Scientist: The target is a mycobacterial ESX-1 secretion-associated protein: MPTTPETTTEAYTALANALQHLRHALRCTGRAIPDLGEATPAALRGAELCVDITAAARSCANLLDHLDGYGTPSLDDRRQAIDEAKERHPAGGAL

The starting design is a 63-residue minibinder: MSEERRQAIEDFMLIARYWVVVDRAAERGESPEEAVEEAFSPEELRDLREAYRRQFGGLEEAA

Predicted complex (target, then binder):
Amino acid sequence: MPTTPETTTEAYTALANALQHLRHALRCTGRAIPDLGEATPAALRGAELCVDITAAARSCANLLDHLDGYGTPSLDDRRQAIDEAKERHPAGGAL
Amino acid sequence: MSEERRQAIEDFMLIARYWVVVDRAAERGESPEEAVEEAFSPEELRDLREAYRRQFGGLEEAA
């Protein structure tokens, strides 16, 4: 079945929850690093894990931003308004 | 390993110390601000602000 607005909203909520879980995991991982020792291999691997969690959180946040363009009833109205503004000012572009 | 990744690892080593200091102060009912100023030199606080901006600035915009 093609996606529906209700299905997109459910996906948005799940991804917003996933982002919060990633932020929590990041804080937990960072909290552990000082207990692993100063500049030890374990502490450095913990810091690398923080880097990887942050990258995942950024990817999740970027997907949420993409869904904000499509995911609520007002998004279609916003999209239409943007398209109408572009037709009035064709040299102006949105990224 | 890229220089961006090297920097990020160093950033998180510093940020992690900050989180421990803040969390312990809160658990003890102490001022986190005073605990941070006692635990970090002025140079480290400057580095911490930059590390935080590098790692979390983009996430704030997405939320």

Where do they meet?

Colleague: The binder's first helix covers a largely nonpolar target surface including L26, G30, I33, A47 and V51, edged by R27, R31, E48 and D52. Its third helix and tail reach toward target R58. All structures and binding effects here are computed rather than measured. Each round is compared with the template, the best design so far.

Scientist: Binder A8 touches target V51, and A63 grazes target R23. Should A8I with A63L bind worse than the start?

Colleague: Yes, far worse by prediction. No reliable pose emerges, so neither substitution can be singled out.

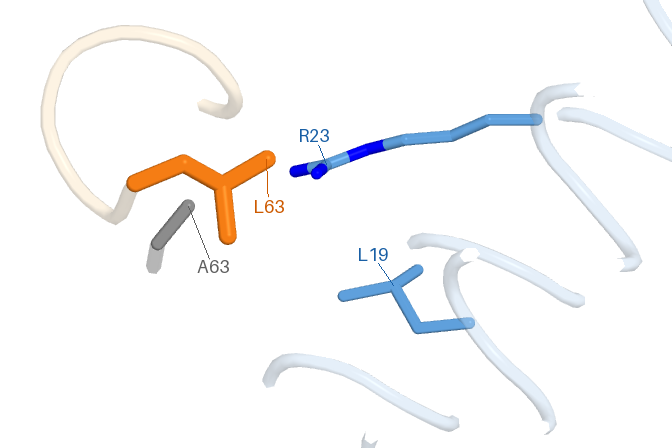
A63L overlaid on the earlier pose near target L19 and R23, with the old side chain gray, the new orange and target residues blue. In every panel, a dashed line is a polar contact in that particular model; the text goes by what most predictions agree on, which may be fewer bonds.

Scientist: Binder R54 makes a backbone hydrogen bond with target R58, and F56 rests against target L26. Do R54S and F56Y weaken or strengthen the grip?

Colleague: They are predicted to weaken it. Both contacts survive, but binder F12, M13 and A16 lose some packing, which may outweigh gains by R5 and W19.

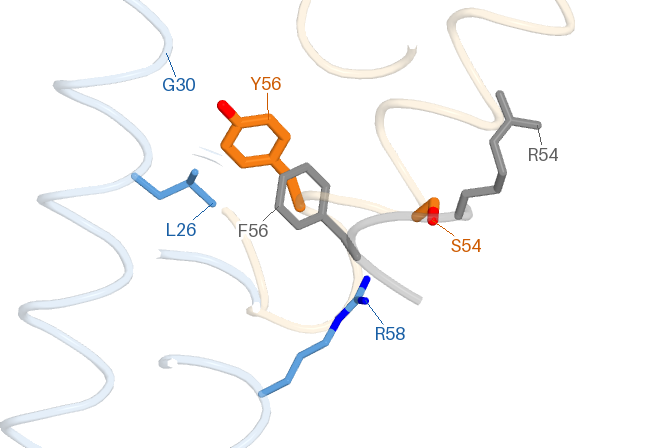
F56Y and R54S with target L26, G30 and R58.

Scientist: Binder A16 nestles against target G30, I33 and P34, while Q55 has a backbone hydrogen bond with target R58. What happens with A16T and Q55E?

Colleague: Predicted binding deteriorates sharply, with no dependable pose. Branched threonine may not fit where the helices approach so closely.

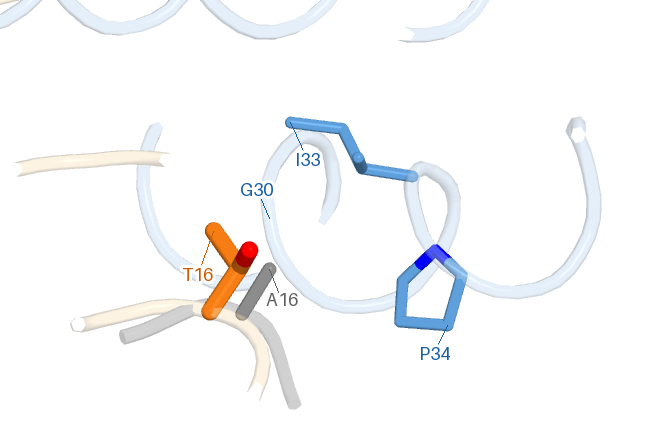
A16T with target G30, I33 and P34.

Scientist: Binder I9 leans on target E48, and F56 on target L26. Do I9R and F56Q favour complex formation?

Colleague: It is computed to be strongly disfavoured, and the placement becomes uncertain. Polar replacements probably sacrifice useful hydrophobic packing.

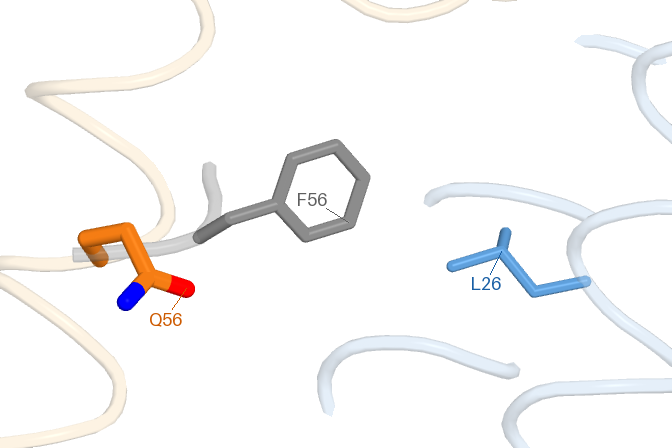
F56Q overlaid on the earlier pose beside target L26.

Scientist: Binder V20 contacts target R31 and P34, and L59 contacts target A57 and R58. Does V20A with L59F outperform the template?

Colleague: Yes, it is predicted to, and it becomes the template. A20 retains only target P34, F59 finds no stable partner, and binder A16 loses target P34. These contacts don't explain the gain.

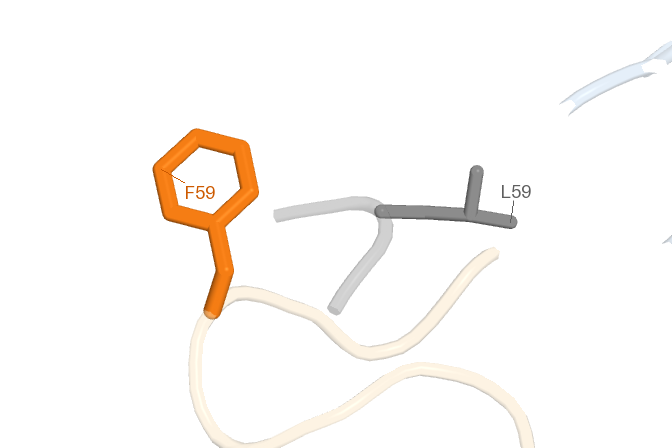
L59F, with the old binder overlaid on the new pose and no target residue close enough to draw.

Scientist: Binder A8 sits against target V51, and A16 against target G30 and I33. If the template acquires A8M and A16N, which way does binding move?

Colleague: Steeply downward in the model, with no convincing pose. Crowding is plausible, since enlarging either alanine also accompanies an earlier loss.

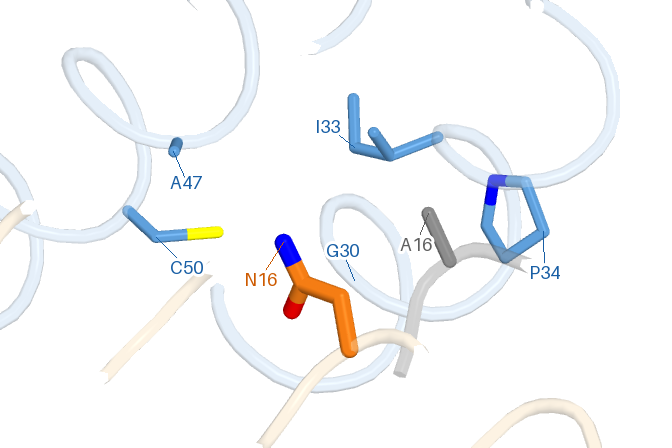
A16N with target G30, I33, P34, A47 and C50.

Scientist: Q55G and F56V alter the residues meeting target R58 and L26. Should this variant bind worse?

Colleague: Yes, worse is the prediction. G55 keeps the backbone bond, but V56 only brushes target L26 and R58. Valine seems too short, although binder F59 picks up target R23 and T54.

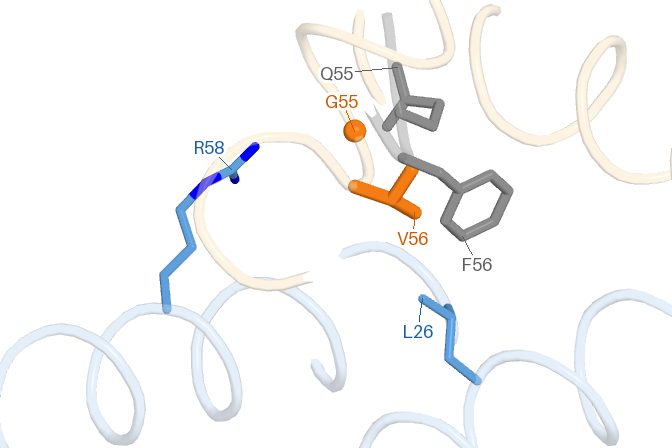
Q55G and F56V with target L26 and R58.

Scientist: Binder R5 touches target V51 and forms a salt bridge with D52, while M13 lies among target I33, A43, L44 and A47. Do R5N and M13F loosen or tighten the grip?

Colleague: The modelled grip loosens greatly, leaving no trustworthy pose. Asparagine lacks the charge, and a rigid ring may not fit where methionine can bend.

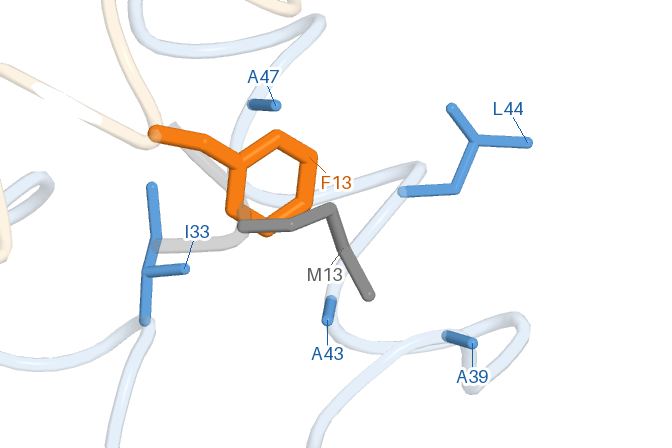
M13F with target I33, A39, A43, L44 and A47.

Scientist: R5H changes that same arginine, and R54M replaces one now just skimming target R58. What happens to binding?

Colleague: It is expected to deteriorate badly. The pose shifts: H5 keeps target V51, M54 makes a backbone bond with target R58, and binder Y18 reaches target L95. Losing the salt bridge may contribute.

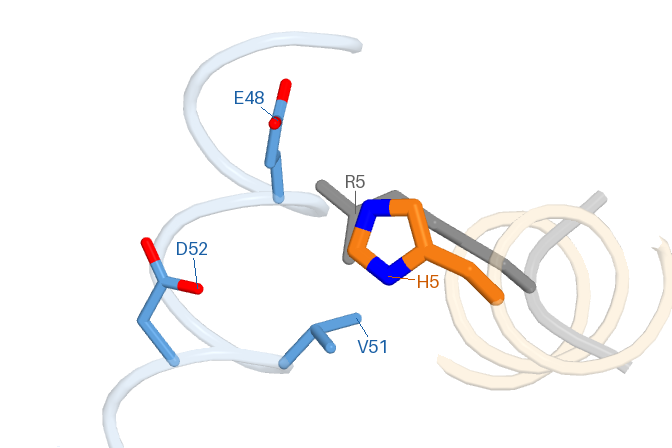
R5H with target E48, V51 and D52.

Scientist: M13V changes the methionine between target I33 and A47, and F56L the ring on target L26. Is association favoured or disfavoured?

Colleague: Disfavoured, by prediction. V13 scarcely reaches target A47, and L56 only grazes target L26 and R58. Both remain hydrophobic, so size and shape probably matter too.

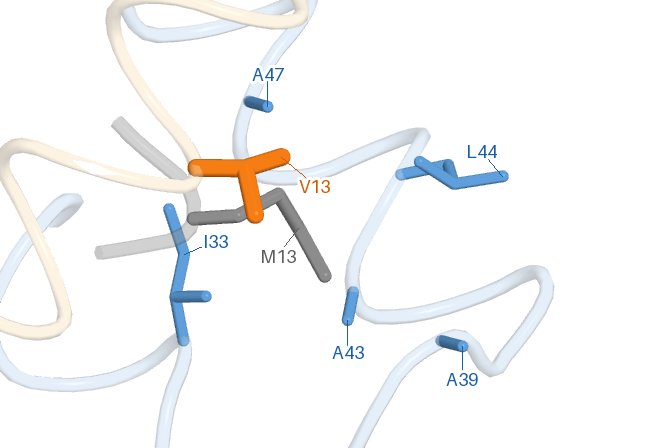
M13V with target I33, A39, A43, L44 and A47.

Scientist: Binder F12 is surrounded by target L26, A47, C50, V51 and T54, while R24 lies near the similarly charged target R31. Does F12R with R24E beat the template?

Colleague: No, its predicted binding is far poorer, with no settled pose. Burying a charge at position 12 probably costs more than relieving repulsion could repay.

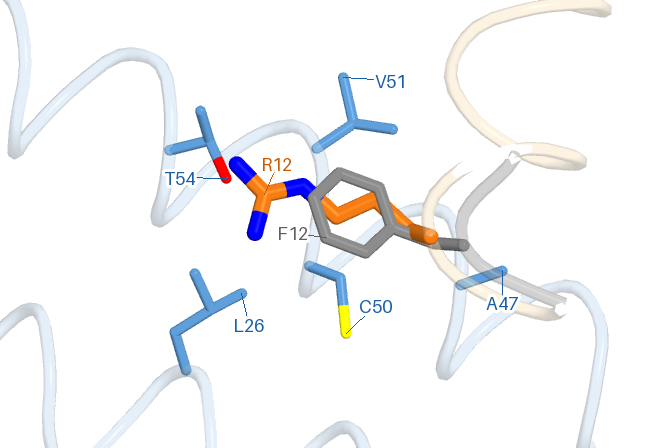
F12R overlaid on the earlier pose among target L26, A47, C50, V51 and T54.

Scientist: Binder R5 pairs with target D52, and I9 touches target E48. Where would R5Y and I9V take binding?

Colleague: Downward, the model suggests. Y5 lies against target E48 and V51, and V9 keeps its contact. The added packing apparently cannot replace the salt bridge.

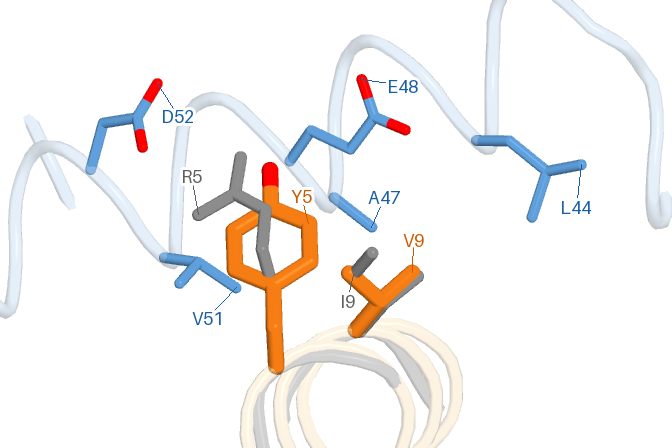
I9V and R5Y near target E48, V51 and D52.

Scientist: Now I9V, beside target E48, comes with M13R, in the hollow around target I33 and A47. Should that bind worse?

Colleague: Yes, it is predicted to be much worse. V9 holds its contact, but R13 hardly reaches target A39 and A47. This nonpolar hollow probably rejects a charge.

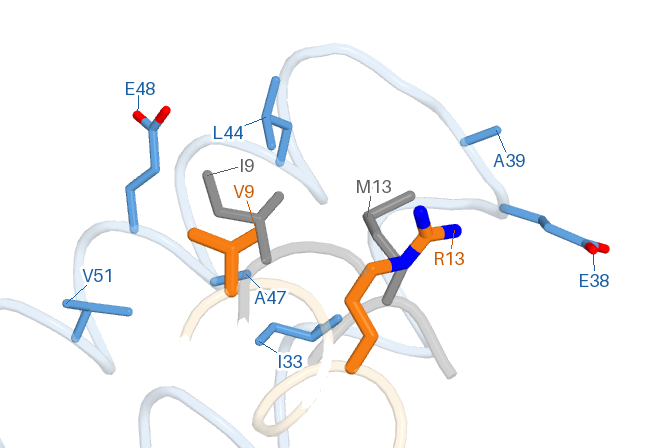
M13R and I9V near target I33, A39, A47 and E48.

Scientist: Binder D23 forms a salt bridge with target R27, and A63 has no lasting contact. Do D23Y and A63Y weaken or strengthen the hold?

Colleague: They greatly weaken the computed hold. In a shifted pose, Y23 meets target R31, while Y63 touches target R23 and makes a backbone bond with target R27. These contacts seem a poor exchange for the charge pair.

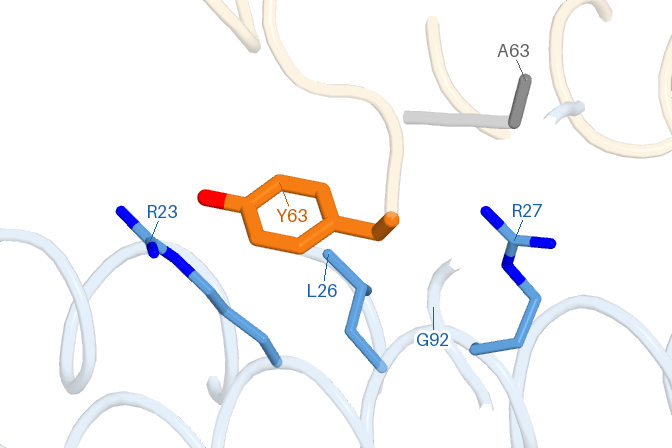
A63Y near target R23, L26 and R27, with the old binder overlaid on the new pose.

Scientist: Binder R17 brushes target P34, and W19 covers target L26, R27 and G30. What follows from R17L and W19E?

Colleague: Predicted binding drops sharply, and no pose is reliable. Glutamate probably cannot replace tryptophan's broad surface, even beside a target arginine.

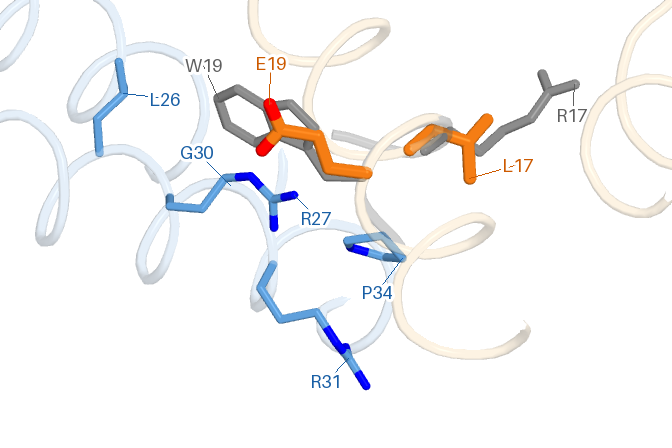
W19E and R17L overlaid on the earlier pose near target L26, R27, G30 and P34.

Scientist: I9N and D23L replace the partners of target E48 and R27. Do they favour the complex?

Colleague: It is heavily disfavoured in the prediction, without a credible pose. Lost packing and a lost salt bridge could both contribute.

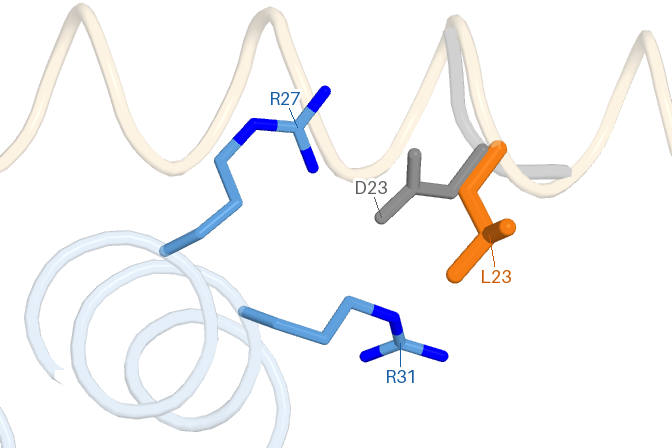
D23L overlaid on the earlier pose beside target R27 and R31.

Scientist: F12W enlarges the ring between target L26 and V51, and R17V changes the residue grazing target P34. Does this outperform the template?

Colleague: No, it is expected to underperform. W12 keeps most of the packing and hydrogen-bonds to target T54, while V17 has no stable contact. Binder M13 loses target L44 and D23 loses its salt bridge, so the larger ring may disturb the helix's seating.

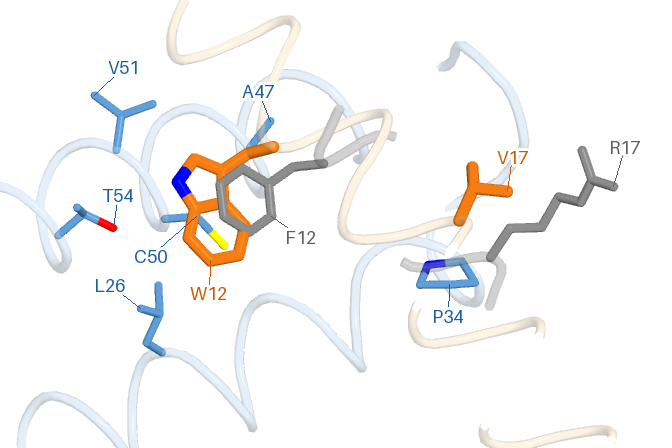
F12W and R17V near target L26, P34, V51 and T54.

Scientist: Neither Y52 nor A62 in the template touches the target consistently. With Y52K and A62F, which way would binding move?

Colleague: Strongly upward by prediction, making this the template. F62 settles among target L19, L22, R23, L26, A57 and L95, with a backbone bond to R23, whereas K52 merely brushes target L95. Binder A63 gains a backbone bond with target R23 and F59 reaches target A61, though binder E61 approaches the similarly charged target D65. Filling a hydrophobic pocket is the likely benefit, but neither substitution is tested alone.

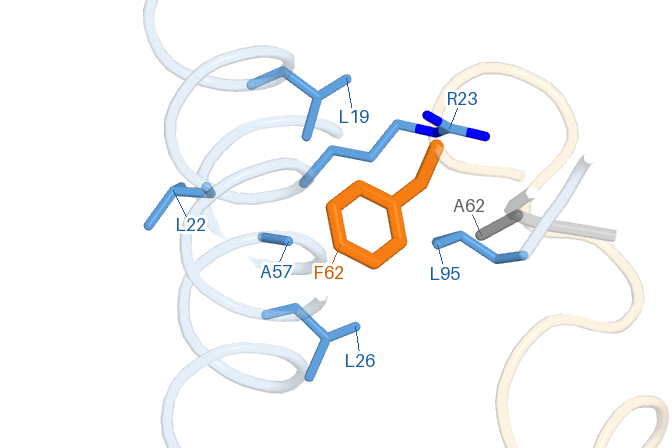
A62F among target L19, L22, R23, L26, A57 and L95, with the old binder overlaid on the new pose.

Scientist: Which design is best overall?

Colleague: The one carrying V20A, Y52K, L59F and A62F, predicted to bind far better than the start, with a confidently modelled interface: MSEERRQAIEDFMLIARYWAVVDRAAERGESPEEAVEEAFSPEELRDLREAKRRQFGGFEEFA

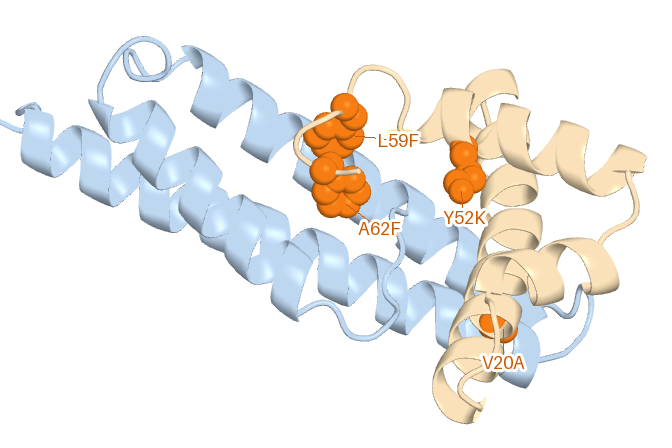
The final complex, with the target pale blue, the binder pale orange and side chains that differ from the start as orange spheres.

Scientist: What does this target want from a binder?

Colleague: Substitutions come in pairs, so individual preferences are inferred. The predictions favour a hydrophobic face on the binder's first helix: isoleucine at 9, phenylalanine at 12, flexible methionine at 13 and tryptophan at 19, with small alanines at 8, 16 and 20. Binder R5 and D23 flank that face, pairing with target D52 and R27. They also favour phenylalanine at 56, against target L26, and at 62, in the pocket beside target L19 and L22. Avoid charging the hydrophobic face, crowding its alanines, resizing its well-fitted side chains or trading its salt bridges for packing.